The target was a Fido domain-containing protein from Agaricomycetes.

Target sequence: MATQRITAAFVRTLNQQVTGTAGLVVKPNELQSALSRPLWKQTYAPDATPAQLAASLAFGIFQNHPFMDGNKRTAFWTANEYLKDIRGTGFIAGMPHNTSSEWAMQVIHSAHADVATGAMDEAGLSEVYEQALKR

Starting minibinder sequence: SYDFSPVEKKMKKAKKFIKKNKGDLKNDPQFVHLSKLFKKVSDSILELKKNPDNLTLEEYERAFLLNFQIYDIIDEAKDIVKKYKKEKKKQ

Co-folded model of the target and the binder:
Amino acid sequence: MATQRITAAFVRTLNQQVTGTAGLVVKPNELQSALSRPLWKQTYAPDATPAQLAASLAFGIFQNHPFMDGNKRTAFWTANEYLKDIRGTGFIAGMPHNTSSEWAMQVIHSAHADVATGAMDEAGLSEVYEQALKR
Amino acid sequence: SYDFSPVEKKMKKAKKFIKKNKGDLKNDPQFVHLSKLFKKVSDSILELKKNPDNLTLEEYERAFLLNFQIYDIIDEAKDIVKKYKKEKKKQ
């Protein structure tokens, strides 16, 4: 499910914030392709969960590497903003327990590092997001 | 209330690592930029810490995202230092 708020321009603003730069998009077609992934996923898997849709989006940004810098952080923040649009909350749901929040942070960070190196695929990232969202 | 102790531990560790390598890397534009970003993110976290019992849901989410940035900054700093030492050894 694509959302009206999560545009290429919006995602560029997230990149600007996490890098402190102009947020240069070096591969604009690849950014658009990444942003289309949740719509295509839902088309071919109508029962896709919010976690699966968000992971597809983040994975697309990881794989397509559309920004000069900060692609990993941008993928994370974009996934969080996407989840807010489709389910009402991002990775933090309600009043988080700090131990649970720290655990979720560590597993997401580790998963994103593994995606960036090629050690984890989209399905693996989806499972990590499922576990993080259960909180 | 939000417990800032975990992110403060990471911030302290990152601060020590950056300070340790600052002299060797003071002319590396990427390391200098990362050091400035670290300070900006750290200052944002410290601002949220001023009112730990009265954070809104939005502020909790912001703290979580800033915490994620601290993790990522630590990894980037380590990578820059590793590449610097590798290149220096080849010269």
């Amino acid at each position: 499910m694509a959302t009206q708020r999560i545009t290429a321009a919006f995602v560029r603003t997230l990149n600007q914030q996490v890098t402190g730069t102009a947020g240069l998009v070096v591969k604009p077609n690849e950014l658009q392709s990444a942003l289309s992934r949740p719509l295509w996923k839902q088309t071919y898997a109508p029962d896709a969960t919010p976690a699966q849709l968000a992971a597809s989006l983040a994975f697309g940004i990881f794989q397509n590497h559309p920004f000069m810098d900060g692609n990993k952080r941008t993928a994370f923040w974009t996934a969080n903003e996407y989840l807010k649009d489709i389910r009402g909350t991002g990775f933090i749901a309600g009043m988080p327990h700090n131990t649970s929040s720290e655990w979720a942070m560590q597993v997401i960070h580790s998963a994103h590092a593994d995606v960036a190196t090629g050690a984890m695929d989209e399905a693996g990232l989806s499972e990590v997001y499922e576990q993080a969202l259960k909180r | 209330s939000y417990d800032f102790s975990p992110v403060e531990k990471k911030m302290k560790k990152a601060k020590k690592f950056i300070k340790k390598n600052k002299g060797d890397l003071k002319n590396d534009p990427q390391f200098v930029h990362l050091s400035k970003l670290f300070k900006k993110v750290s200052d944002s976290i410290l601002e949220l810490k001023k009112n730990p019992d009265n954070l809104t849901l939005e502020e909790y989410e912001r703290a979580f995202l800033l915490n994620f940035q601290i993790y990522d900054i630590i990894d980037e700093a380590k990578d820059i230092v590793k590449k610097y030492k590798k290149e220096k050894k080849k010269q």

All structures and binding outcomes described here were computed, and none was measured experimentally.

The first variant carried Y60->W in helix 3 of the binder, where the tyrosine had rested against M95 and P96 in a target loop. For this variant, the predicted strength of binding stayed about the same, and the starting design remained the parent sequence. The tryptophan lay further along the loop, against target H97 and N98. Binder F64 gained a contact with target A104, while binder N67 lost its hydrogen bond to target E102. The loop appeared to accommodate either aromatic ring.

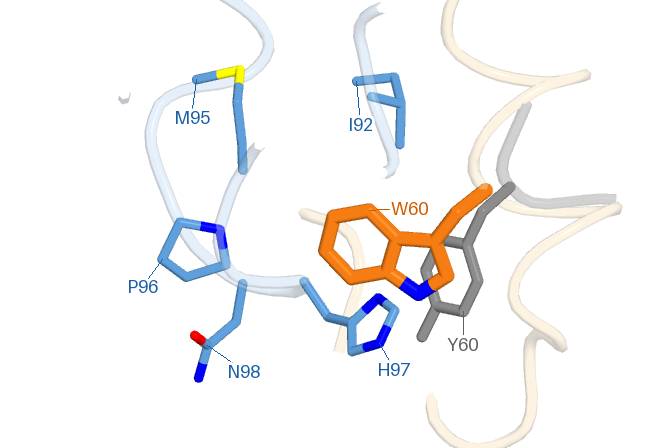
Y60->W beside target I92 and M95 to N98, with the old side chain in gray, the new one in orange and target residues in blue. Here and below, any dashes link polar atoms that lie close in one sampled model; only those that persist from model to model count as bonds in the text.

The mutation Q30->K replaced a helix 2 glutamine that had no lasting contact with the target. With it in place, the binder was predicted to outbind the parent sequence, and the mutation was carried forward. The lysine made no persistent contact in this model either, so direct interactions did not explain the gain.

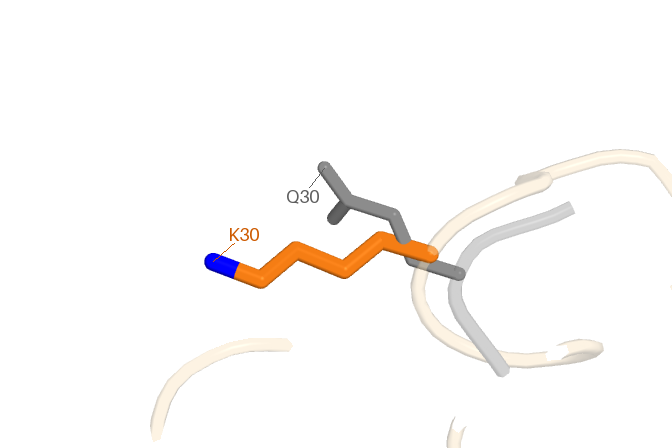
Q30->K, with no target residue near enough to be drawn.

In helix 3, Y71->L replaced a tyrosine that hydrogen bonded to target E102 and Q106 and lay against M105, Q106 and H109. Relative to the parent sequence, the mutation was predicted to leave binding essentially unchanged, and it was not kept. Leucine retained the contacts with target M105 and H109 but could not form the hydrogen bonds. Binder K10 gained a salt bridge to target E102, binder D72 exchanged its salt bridge to target K72 for a hydrogen bond to H109, and binder F68 lost contact with target R73. These gains and losses may have offset one another.

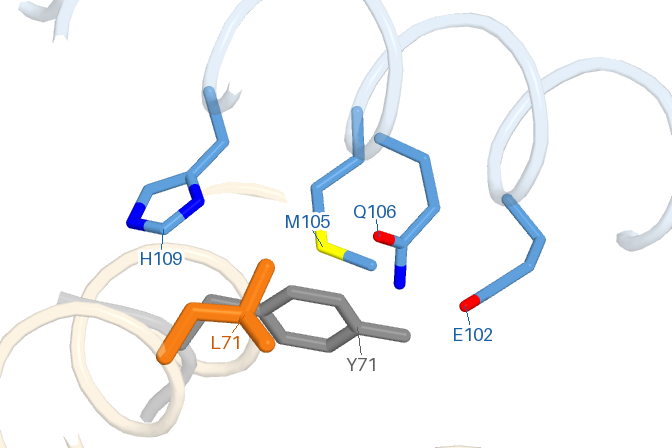
Y71->L beside target E102, M105, Q106 and H109.

The mutation E76->D shortened an acidic side chain in helix 3 that formed a salt bridge with target R73 but also lay near the negative charge of target D69. Following this change, the target was expected to be bound about as well as by the parent sequence, which was retained. Aspartate preserved the salt bridge and no longer approached target D69, suggesting that the repulsion had cost little.

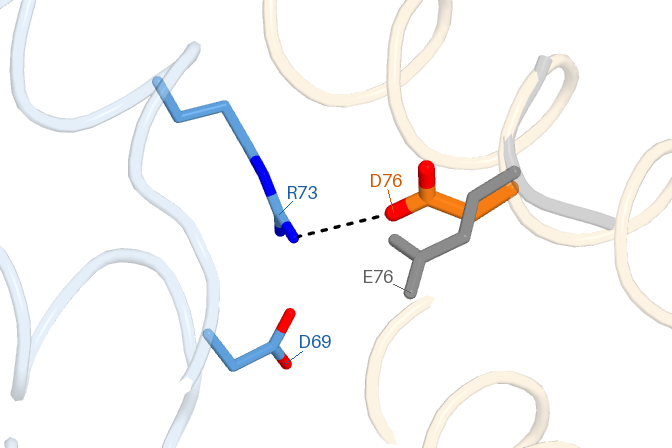
E76->D beside target D69 and R73.

The next variant carried F68->L, at a helix 3 position where the phenyl ring sat among target R73, F76, M105, I108 and H109. For this variant, the predicted strength of binding fell, and phenylalanine was kept. Leucine still touched target F76, M105 and H109 but no longer reached R73 or I108, and binder F64 lost contact with target F91. Hydrophobicity alone seemed insufficient, probably because the smaller, branched side chain filled this pocket less completely than a flat ring.

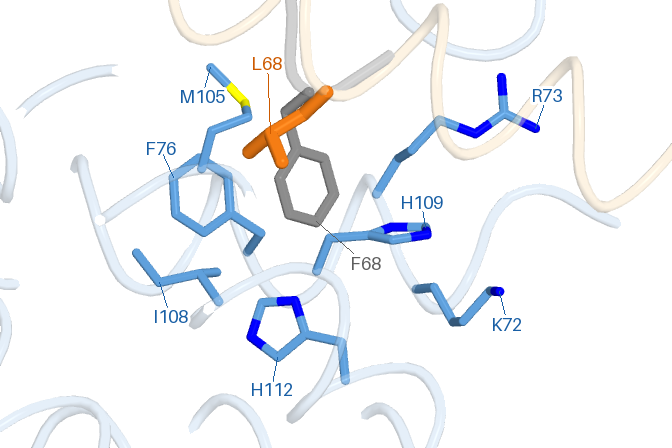
F68->L among target R73, F76, M105, I108, H109 and their neighbours.

At the same position, F68->E put a carboxylate where the ring had met target F76, M105 and I108, along with R73 and H109. With glutamate in place, the binder was predicted to fall far short of the parent sequence, and the mutation was discarded. The complex could not be modelled reliably, so no new contacts could be assigned. A likely cause was the cost of stripping water from a charge among largely nonpolar side chains, even with target R73 nearby.

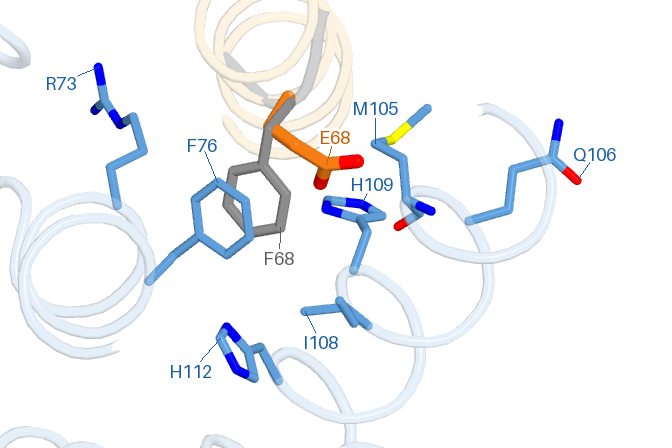
F68->E laid onto the pose of the parent sequence, with target R73, F76, M105, I108 and H109 among the residues drawn.

The mutations E61->L and D75->Q were made together in helix 3. Binder E61 had hydrogen bonded to target N80 and lain against K84 in a salt bridge, close to the like charge of E81, while binder D75 had hydrogen bonded to target H109. Against the parent sequence, the pair was predicted to give a far poorer binder, and neither was kept. No dependable binding arrangement emerged. Loss of the polar interactions with target N80 and K84 was a plausible cause, but the effects of the two mutations could not be separated.

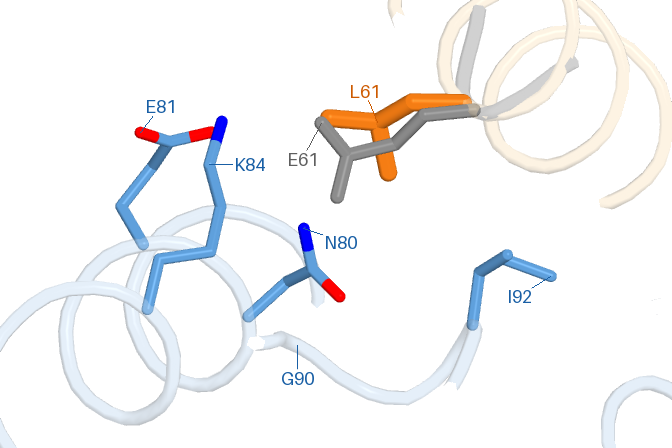
E61->L laid onto the pose of the parent sequence, beside target N80, E81, K84, G90 and I92.

The mutation Q69->D replaced a helix 3 glutamine that touched target V18 and R73. Following this change, the target was predicted to be bound far better, and the variant became the parent sequence. The aspartate lay against target R73 and W77 and hydrogen bonded to W77. Binder L65 also gained a contact with target N80, as did binder I73 with target R73. The short carboxylate probably suited this site because it could accept a hydrogen bond from the indole while sitting beside a positive arginine, perhaps letting the helix settle closer.

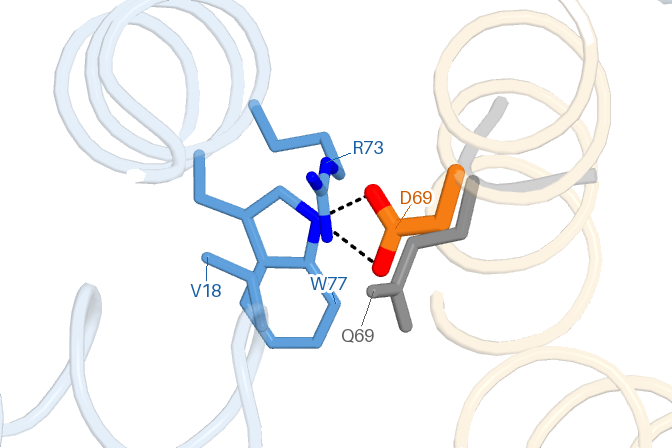
Q69->D beside target V18, R73 and W77.

One helical turn away, L65->A trimmed a side chain that rested on target F76, W77 and N80. For this variant, the computed strength of binding held steady, and the parent sequence was unchanged. Alanine still touched target F76 and W77. Binder L66 gained a contact with target W77, and binder E61 hydrogen bonded to the backbone of target G90 and was no longer near E81. These adjustments may have compensated for the lost bulk.

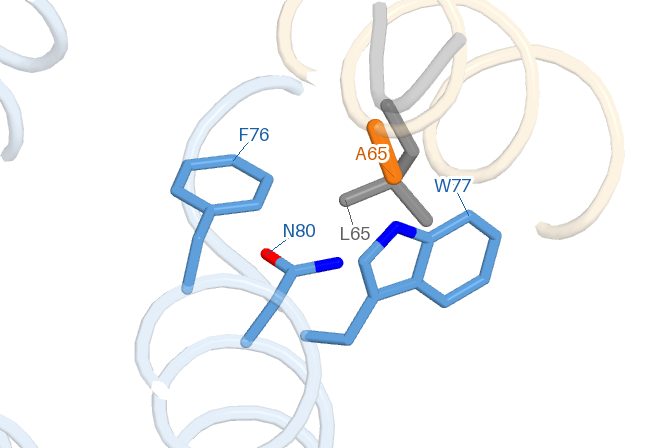
L65->A beside target F76, W77 and N80.

The next variant combined A14->G, at a helix 1 position without a stable target contact, and F68->Y, where the ring now touched target R73, F76, M105, I108, H109 and H112. With both in place, the binder was predicted to outperform the parent sequence, and both were carried forward. Tyrosine preserved the ring contacts and added hydrogen bonds to target H112 and the backbone of K72, although binder D75 lost its hydrogen bond to target H109. The glycine formed no lasting contact. A hydroxyl reaching polar groups at the pocket edge was the likelier explanation, but neither mutation was tested alone.

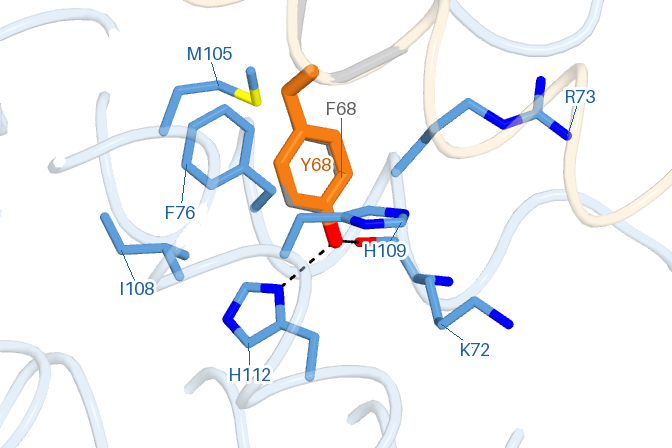
F68->Y among target K72, R73, F76, M105, I108, H109 and H112.

The mutation Y68->I then replaced that tyrosine, which filled the pocket and hydrogen bonded to target K72 and H112. Against the parent sequence, it was predicted to yield a much weaker binder, and it was set aside. Isoleucine touched only target F76, M105 and I108. Binder Y60 and F64 lost contacts with target I92 and S101, respectively, and binder N67 lost its hydrogen bond to target E102. A restored bond from binder D75 to target H109 and a new contact between binder L57 and target A93 apparently could not make up for the reach of the ring and its hydroxyl.

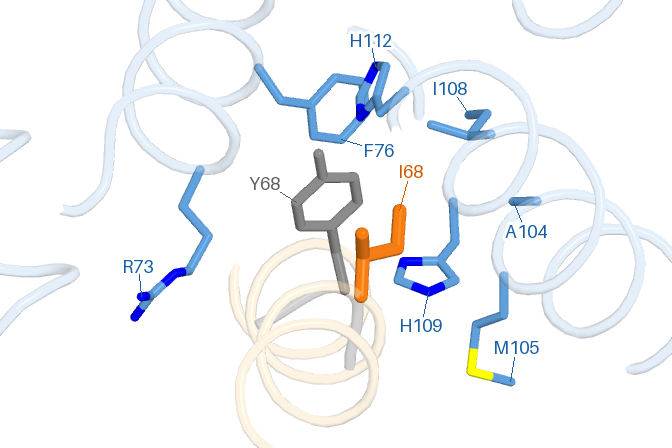
Y68->I among target R73, F76, A104, M105, I108, H109 and H112.

In helix 1, P6->F replaced a proline that leaned against target E102. Following this mutation, the target was expected to be bound about as well as by the parent sequence, and proline was retained. Phenylalanine touched the same glutamate and nothing further, suggesting that its ring found no useful nonpolar surface.

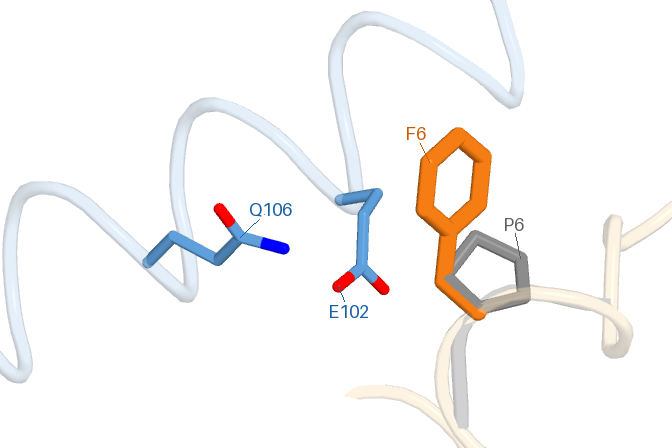
P6->F beside target E102 and Q106.

The mutation P6->L placed an aliphatic side chain at the same contact with target E102. For this variant, the predicted strength of binding persisted, and the parent sequence again stood. Leucine touched target E102, the backbones of binder S1 and Y2 gained hydrogen bonds to target N98, and binder Y68 came to rest against target K72. These additions brought no evident benefit, and position 6 appeared to be peripheral.

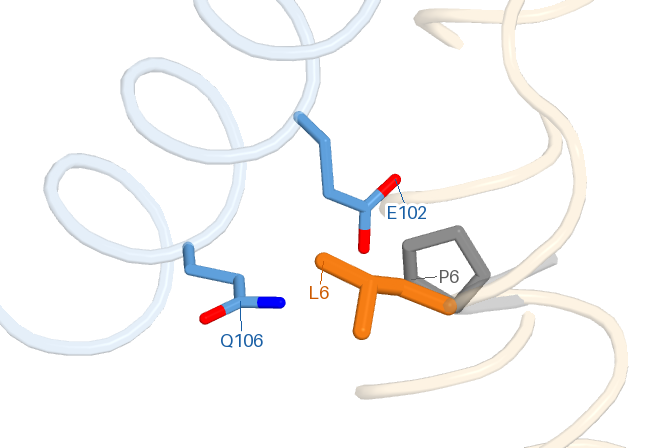
P6->L beside target E102 and Q106.

The mutation Y68->T exchanged the tyrosine, with its pocket contacts and hydrogen bonds to target K72 and H112, for another hydroxyl-bearing residue. With threonine in place, the binder was predicted to underperform the parent sequence by a wide margin, and tyrosine was kept. Threonine reached only target F76 and M105. Binder Y71 lost its hydrogen bond to target E102 and binder I73 its contact with target R73, although binder D75 regained its bond to target H109. A hydroxyl here seemed useful only on a side chain long enough to span the pocket.

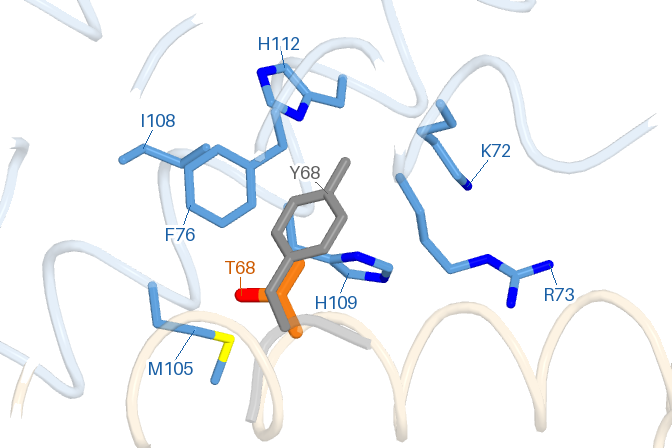
Y68->T among target K72, R73, F76, M105, I108, H109 and H112.

The mutation L65->W introduced an indole where leucine lay against target F76, W77 and N80. Relative to the parent sequence, it was predicted to make a far poorer binder, and it was not adopted. Tryptophan touched target F76 and W77 but not N80. Binder Y68 lost its hydrogen bond to the backbone of target K72, and binder H33 and I73 lost contact with target T21 and R73, respectively. Since alanine had been tolerated here, the likely problem was excess bulk displacing the helix.

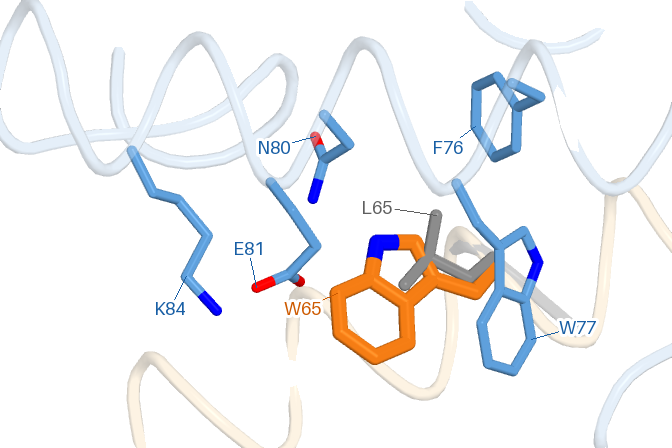
L65->W beside target F76, W77, N80, E81 and K84.

The mutation D28->N removed the charge from a binder loop residue that had no sustained contact with the target. Following this change, the target was predicted to be bound about as well as by the parent sequence, which was retained. Asparagine likewise found no partner, consistent with a position outside the interface.

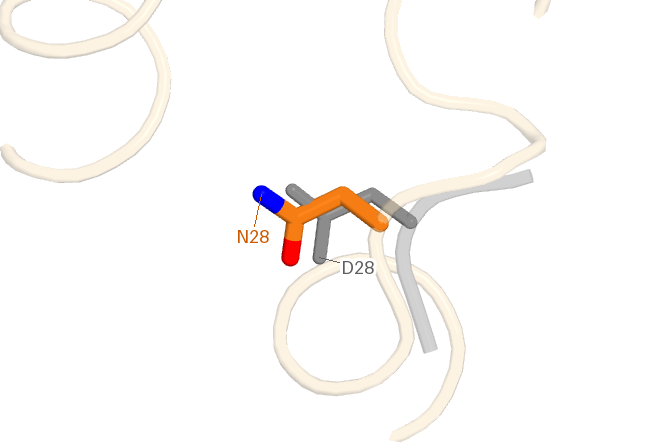
D28->N, with no target residue near enough to be drawn.

The best design overall carried A14->G, Q30->K, F68->Y and Q69->D. It was predicted to bind far better than the starting design, and its interface was modelled with confidence.

Final sequence: SYDFSPVEKKMKKGKKFIKKNKGDLKNDPKFVHLSKLFKKVSDSILELKKNPDNLTLEEYERAFLLNYDIYDIIDEAKDIVKKYKKEKKKQ

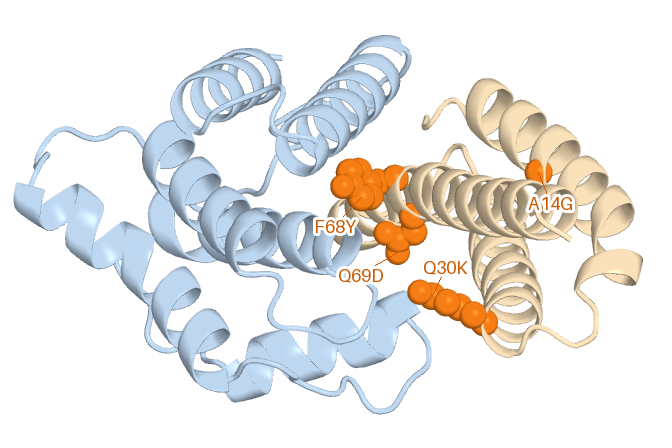
The whole final complex, with the target in pale blue, the binder in pale orange and the side chains that differ from the start as orange spheres.

Taken together, the predictions favored an interface carried by binder helix 3. Position 68 called for an aromatic ring in the pocket lined by target F76, M105 and I108, and the best design used a tyrosine that also hydrogen bonded to target H112 and the K72 backbone. Binder position 69 favored aspartate over glutamine beside target R73 and W77, while position 65 accepted a small or medium nonpolar side chain. In the final model, binder F64 extended the hydrophobic contact to target F91 and I92, and binder E61, D72 and E76 presented acidic groups to target K84, K72 and R73, although F64 and D72 were never varied. Lysine was favored at binder position 30, where the final model showed a salt bridge to target D69 that might account for its benefit.

Binder positions 6, 28, 60, 71 and 76 tolerated the substitutions tried without predicted gain. The changes to avoid, according to the predictions, were an aliphatic, small polar or acidic residue at position 68, a side chain as bulky as tryptophan at position 65, and the joint replacement of the acids at positions 61 and 75.